Mutations in a minibinder against a Massilia response regulatory domain-containing protein

The starting design was a 78-residue helical minibinder, modelled with its first two helices lying against a response regulatory domain-containing protein from Massilia.

Target sequence: MDDHGQALPPRRPGRADPHLAEGRGPQGLGLRLPARRIVLKRILLVEDDPAVSYILQRYLEKAGFAVLAAGGGKEALDLFASSSIDLVVTDFRMPGMNGEELLFALRTRHPALPALIVSAYANELSLRIPGVPVLSKPVDAEALADLVNNLLLDAATVAMNKADSAG

Starting design: QEEEEEEEEEFRRIRREFQAILAELYRLAAKYKDSGGGPYRELKKLFDELLDAFLDADSREKLEEIYEKARRFIRELQ

The predicted pose of the binder on its target:
Amino acid sequence: MDDHGQALPPRRPGRADPHLAEGRGPQGLGLRLPARRIVLKRILLVEDDPAVSYILQRYLEKAGFAVLAAGGGKEALDLFASSSIDLVVTDFRMPGMNGEELLFALRTRHPALPALIVSAYANELSLRIPGVPVLSKPVDAEALADLVNNLLLDAATVAMNKADSAG
Amino acid sequence: QEEEEEEEEEFRRIRREFQAILAELYRLAAKYKDSGGGPYRELKKLFDELLDAFLDADSREKLEEIYEKARRFIRELQ
């Protein structure tokens, strides 16, 4: 059970050891494990260069996010349609559909979708889509993680404010 | 002031070059993936170790050291 043997706050009775972790949980007792049910925020990463994609995946995973990677706009649309996505990180220049066009398409279904664009030409980029910051290449891992966290927090705040206004 | 801006620009330059070197190492490792798993796994392990060291580096001198290690390794593969 307890993988760490710590005298810490109540971590699921039973033993959350890596070897034993999956045997814990409800065994017909109706117990809830709320902390274990919180799913990591899922980032859709859209990058057509496999090497850059892997590096950025590692940055995001090290920051505590789950990552789904797409090599282009079509695959990104397919993944978005079949998965729960909390934020999109996309390159701007990609063959076929560029990153801004992709974000417009995704926001048709999720109008407040948090997103950011990565570009080697951040200083010269003039976006038509609102509320999408641009991060310069080469991507700094800490800056990426901080920006993603801030966008997710802002989206939660905006959603709460809109619900209040509508009520 | 000009010296601080030049140092920051050099730091950004080194980071760009290092990321490019890592991308090249990844592509070289991918060539071995089609030939069998052993060399690919060893190269990917090295790639991950260099990436981790890069992310942990806290000075320009350390970044340059890791950068040169990566360059020497790529030359040995070619």

Target residues are labelled as such throughout; all others belong to the binder. On helix 1, Arg15 and Arg27 formed salt bridges with target Asp140 and Asp49, respectively. Arg16 and Gln19 rested on target Pro138, Gln19 hydrogen-bonded to target Tyr59, and Tyr26 covered target Pro50, Ala51 and Tyr54. On helix 2, Lys44, Phe47, Leu51 and Leu55 lay along target Tyr54, Ile55, Arg58, Tyr59 and Lys62. Asp48 and Asp52 paired with target Arg58, and Asp56 with target Lys62.

All structures and the effects of all mutations were inferred from computational predictions rather than measured. Each design was made from, and compared with, the best sequence so far, termed the parent sequence.

1. Asp52Gln loosened the binder's predicted hold on the target. Asp52, on helix 2, had formed a salt bridge with target Arg58, which a neutral amide cannot reproduce. The lost charge may have been responsible, but the mutant could not be placed reliably on the target. Asp52 was retained.

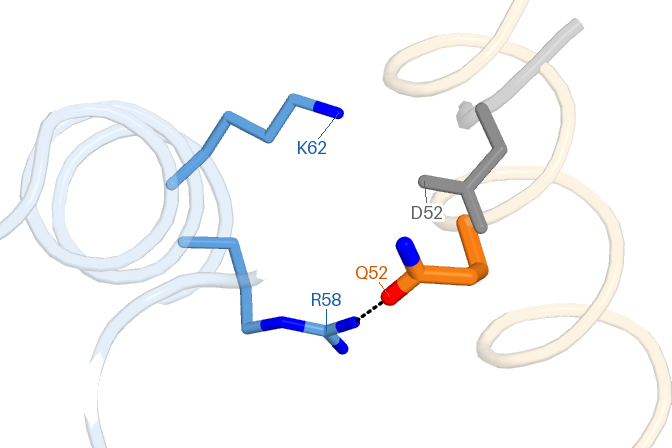
Asp52Gln with target Arg58 and Lys62, showing the old side chain in gray, the new one in orange and target residues in blue. Each close-up shows one of several predicted models, with close polar atoms joined by dashes; the text counts only contacts that most of the models share.

2. With Arg16Ala/Leu55Met, the design ranked far above the parent sequence in predicted binding. On helix 1, Ala16 still lay against target Pro138. On helix 2, Met55 kept the leucine's contacts with target Tyr59 and Lys62 and also reached target Arg58, while Leu51 gained target Ile55. The longer, flexible methionine may have fitted this surface better, although neither mutation was tested alone. Both were carried forward.

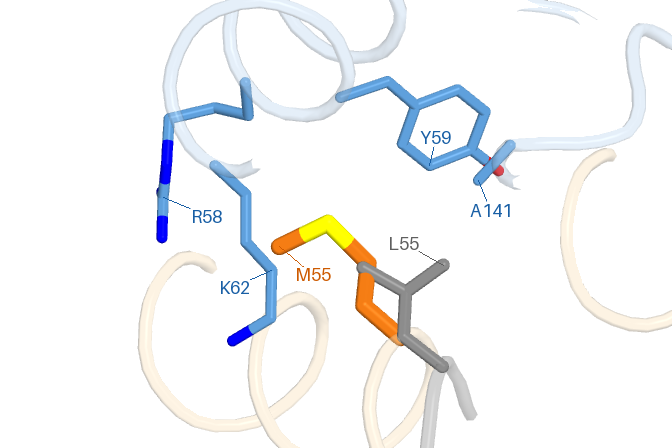
Leu55Met with target Arg58, Tyr59, Lys62 and Ala141.

3. The complex bearing Ala23Val was predicted to be tighter than that of the parent sequence. Ala23, on helix 1, had grazed target Ala51 and Ile55; valine also brushed target Val52, while Arg27 lost its packing against target Ala51. A little more hydrophobic bulk plausibly suited this nonpolar patch, though contact remained light. Val23 was kept.

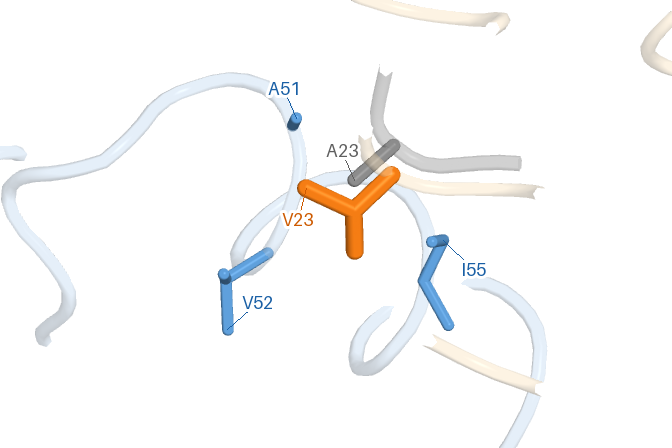
Ala23Val with target Ala51, Val52 and Ile55.

4. Arg12Lys/Arg15Ala/Phe54His/Arg72Ala made predicted binding much worse. On helix 1, Arg12 had rested against target Asp140, and Arg15 had paired with target Asp140 and Glu142; neither replacement held a contact. Position 54 still only skimmed target Tyr59, and position 72, on helix 3, stayed outside the interface. Several helix 2 contacts also rearranged. Removing the salt bridges to the acidic patch was a plausible but unisolated cause, and the design was dropped.

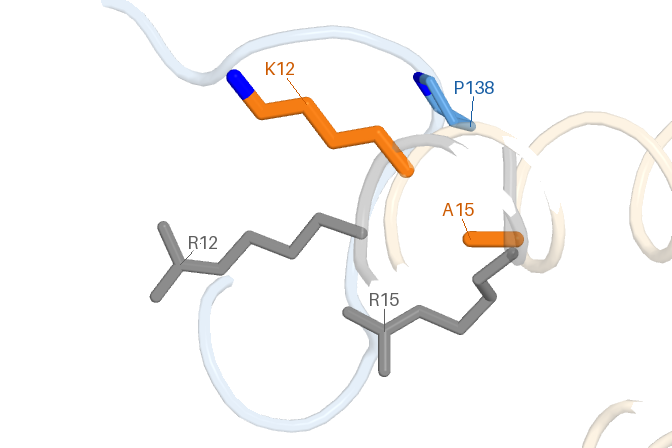
Arg15Ala and Arg12Lys with target Pro138, the old binder superposed on the new pose.

5. Tyr26Phe/Lys44His left the modelled grip on the target much looser. Phe26 preserved the ring's contacts with target Ala51 and Tyr54 and added target Pro50. His44 stayed against target Tyr54 but lacked the lysine's hydrogen bond to it. These modest changes did not readily explain so large a decline. The parent sequence was retained.

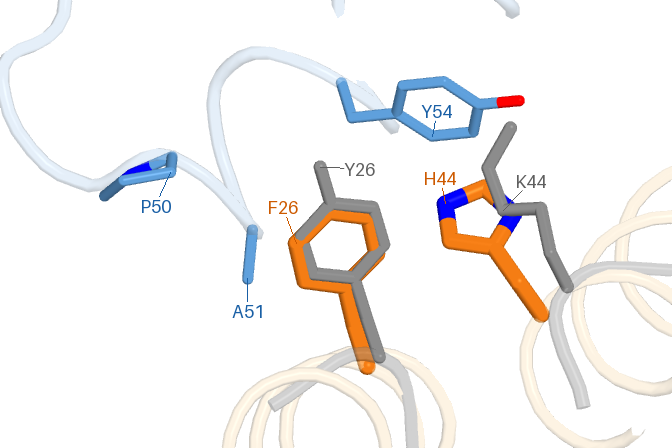
Tyr26Phe and Lys44His with target Pro50, Ala51 and Tyr54.

6. With Phe18Ser/Pro39Lys/Lys44His/Phe54His, the design was predicted to outrank the parent sequence as a binder. Whereas Phe54 had scarcely reached target Tyr59, His54 packed against it and formed a hydrogen bond, as a polar ring can with a tyrosine hydroxyl. Positions 18 and 39 made no lasting contact before or after, His44 again lacked the hydrogen bond to target Tyr54, and Ala16 left target Pro138. The new bond may have helped, but His54 had not formed it in design 4, suggesting a dependence on context. All four mutations were carried forward.

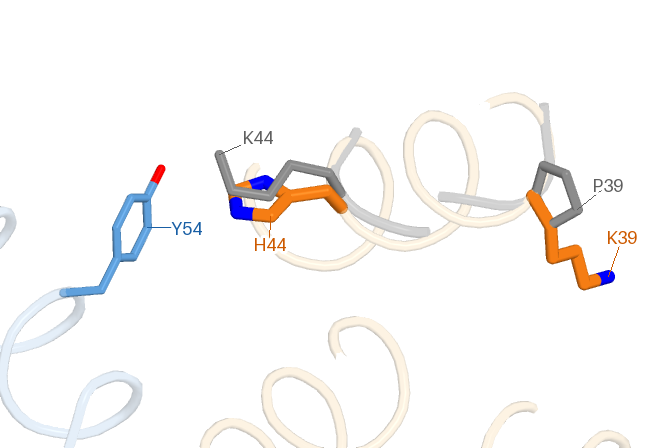
Lys44His and Pro39Lys with target Tyr54.

7. The complex bearing Arg15Pro was computed to be far looser than that of the parent sequence. The salt bridge to target Asp140 disappeared, and Gln19 no longer packed against target Tyr59. New contacts of Ala16 with target Pro138 and Val23 with target Ala51 did not compensate. Proline lacks both the charge and a backbone amide hydrogen, so it may also have distorted helix 1. Arg15 was retained.

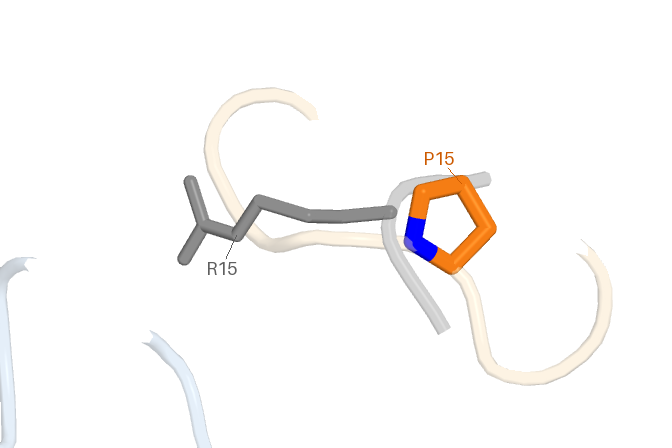
Arg15Pro, the old binder superposed on the new pose, with no target residue near enough to draw.

8. Arg15Lys/Arg27Gln/Phe47Tyr/Asp48Ser was predicted to make the design bind much worse. Salt bridges from positions 15, 27 and 48 to target Asp140, Asp49 and Arg58, respectively, were all lost, even though Lys15 remained positive. Ser48 kept a hydrogen bond to target Tyr54, and the more polar Tyr47 touched that ring but no longer target Ile55. The combined loss of ion pairs probably contributed. None of these mutations was kept.

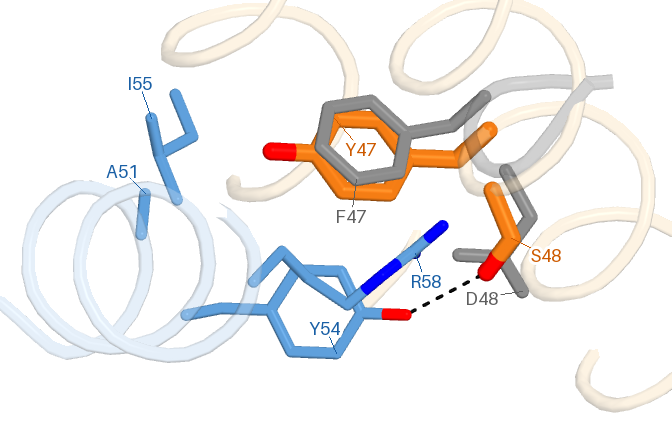
Asp48Ser and Phe47Tyr with target Ala51, Tyr54, Ile55 and Arg58.

9. Val23Ile/His44Asn/Leu51Lys/Asp52Tyr weakened the expected hold on the target. The binder adopted a different pose, in which Ile23 met target Tyr54, Asn44 lost that ring, and Tyr52 offered nothing in place of the salt bridge to target Arg58. Leu51 had nestled among target Tyr54, Ile55 and Arg58; Lys51 instead paired with target Asp49 and touched target Ala51. Placing a charge in the hydrophobic centre may have driven the rearrangement. The design was set aside.

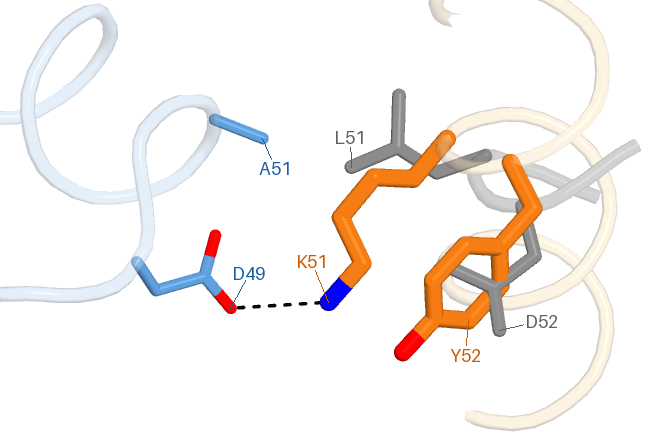
Leu51Lys and Asp52Tyr with target Asp49 and Ala51, the old binder superposed on the new pose.

10. With Tyr26Val/His44Lys/Phe47Met/Leu51Trp, the design fell far below the parent sequence in predicted binding. Positions 26, 44 and 47 lost target Pro50, Tyr54 and Ile55, respectively, and Trp51 exchanged target Tyr54 for target Tyr59. The pose shifted, separating Arg15 from target Asp140 and breaking the bonds of Asp48 to target Tyr54 and Arg58. Removing two aromatic rings while enlarging the central leucine may have spoiled the fit. The parent sequence was unchanged.

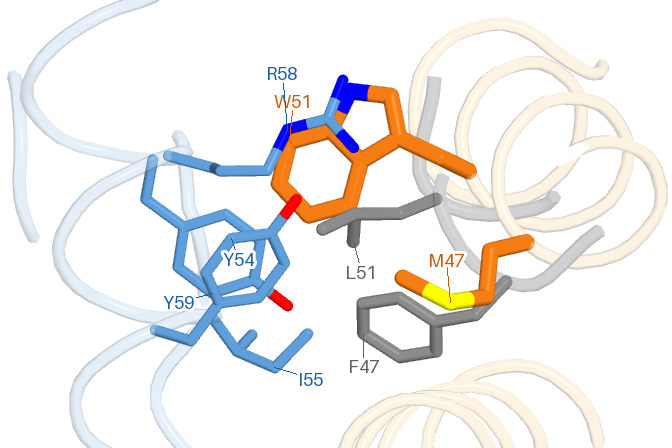
Leu51Trp and Phe47Met with target Tyr54, Ile55, Arg58 and Tyr59.

11. The complex bearing Gln19Leu/Asp52Asn was modelled as looser than that of the parent sequence. Gln19 had hydrogen-bonded to target Tyr59 and the backbone of target Val139. Leucine, unable to make either bond, lay against target Ile55, and His54 also lost target Tyr59. Asn52 reduced the salt bridge with target Arg58 to a hydrogen bond. Either mutation could have accounted for the decline, and neither was kept.

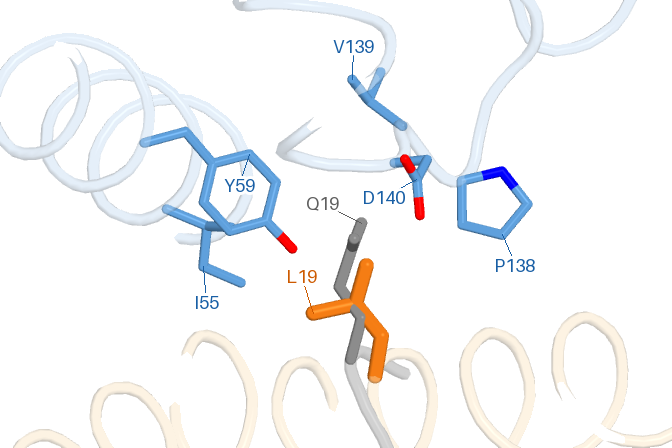
Gln19Leu with target Ile55, Tyr59, Pro138, Val139 and Asp140.

12. Arg12Lys/Tyr26Met/Arg27Glu/Asp52Asn made computed binding much worse. No dependable pose was obtained, so the new contacts were unknown. In the parent's arrangement, Glu27 would have faced the like charge of target Asp49, Met26 would have removed the ring covering target Pro50, Ala51 and Tyr54, and Asn52 would have offered target Arg58 no charge. The design was discarded.

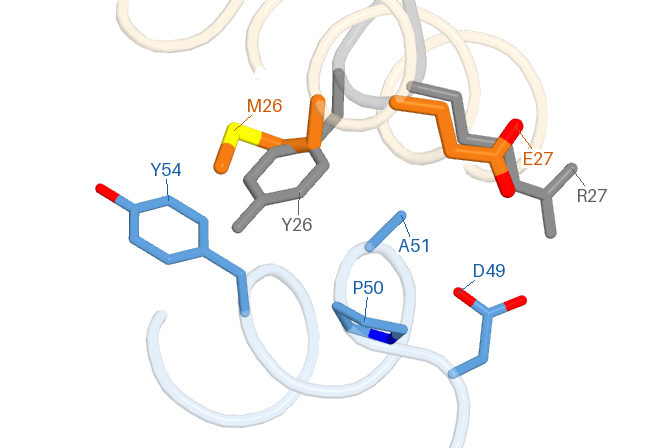
Tyr26Met and Arg27Glu with target Asp49, Pro50, Ala51 and Tyr54, the variant superposed on the earlier design's pose.

13. Arg12Lys left the predicted hold on the target about as it was. Neither residue made a persistent contact in this background, suggesting that the other mutations were behind the declines in designs 4 and 12. Arg12 was retained.

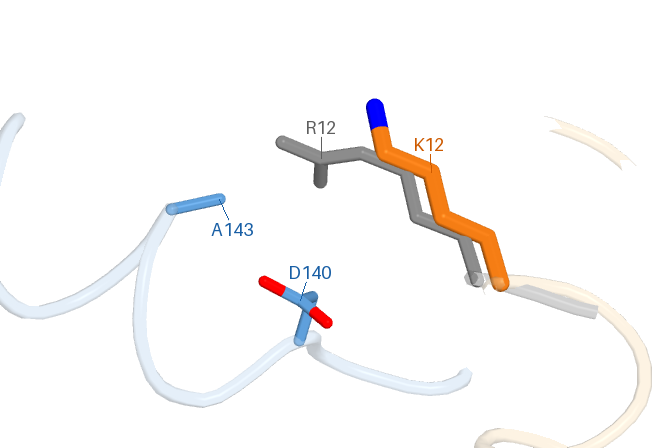
Arg12Lys with target Asp140 and Ala143.

14. With Tyr26Phe/Ile74Leu, the design ranked alongside the parent sequence in predicted binding. Phe26 covered target Pro50, Ala51 and Tyr54 just as tyrosine had, and position 74, on helix 3, remained outside the interface. The hydroxyl thus appeared dispensable here, although Phe26 with His44 had fared poorly in the earlier background of design 5. Neither mutation was adopted.

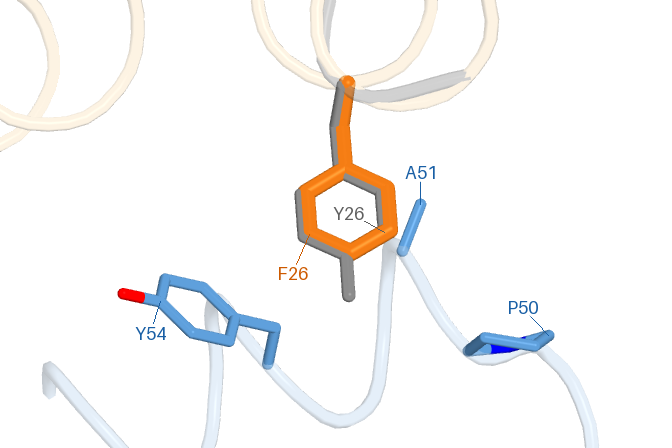
Tyr26Phe with target Pro50, Ala51 and Tyr54.

15. The complex bearing Ala30Leu was predicted to be about as tight as that of the parent sequence. Leu30, on helix 1, reached target Pro50, which alanine had not. Ala16 gained target Pro138 and Val23 gained target Val52, but Leu51 lost target Tyr54, so gains at the edges may have been offset at the centre. Ala30 was retained.

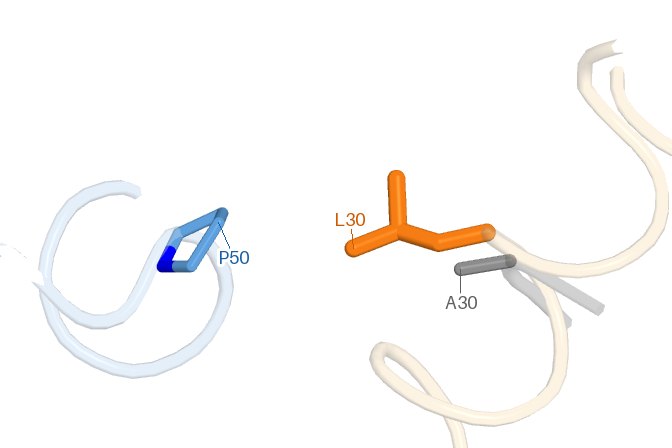
Ala30Leu with target Pro50.

The best sequence overall was design 6, which carried Arg16Ala/Phe18Ser/Ala23Val/Pro39Lys/Lys44His/Phe54His/Leu55Met. Its interface was modelled with confidence, and it was predicted to bind far better than the starting design.

Final design: QEEEEEEEEEFRRIRAESQAILVELYRLAAKYKDSGGGKYRELHKLFDELLDAHMDADSREKLEEIYEKARRFIRELQ

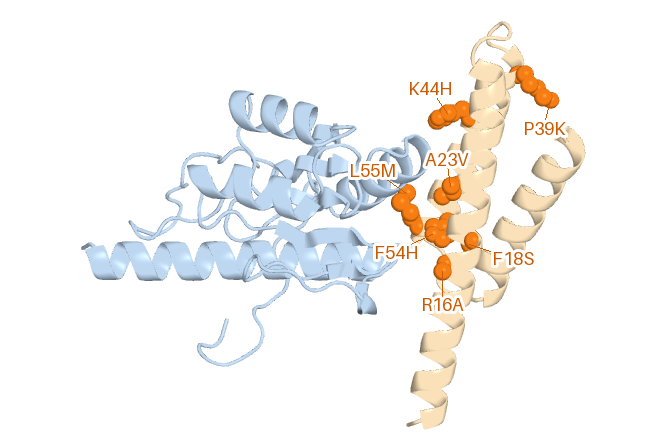
The whole final complex, with the target in pale blue, the binder in pale orange and side chains differing from the start as orange spheres.

The predictions favored a hydrophobic centre flanked by complementary charges. The centre comprised an aromatic ring at position 26 over target Pro50, Ala51 and Tyr54, with Phe47 and Leu51 against target Tyr54 and Ile55. Beside it, valine was preferred to alanine at position 23, the only gain traced to a single mutation. Around target Tyr59, the favored design placed hydrogen-bonding side chains (Gln19 and His54) and a flexible nonpolar one (Met55), although these positions were only ever mutated alongside others. At the rim, the predictions favored arginines at positions 15 and 27 for target Asp140 and Asp49, and aspartates at 48 and 52 for target Arg58; Asp56, which paired with target Lys62, was never varied. They disfavored designs that neutralized or reversed the tested rim charges, put proline at position 15, removed the rings at 26 and 47, or placed a charged or very bulky residue at position 51.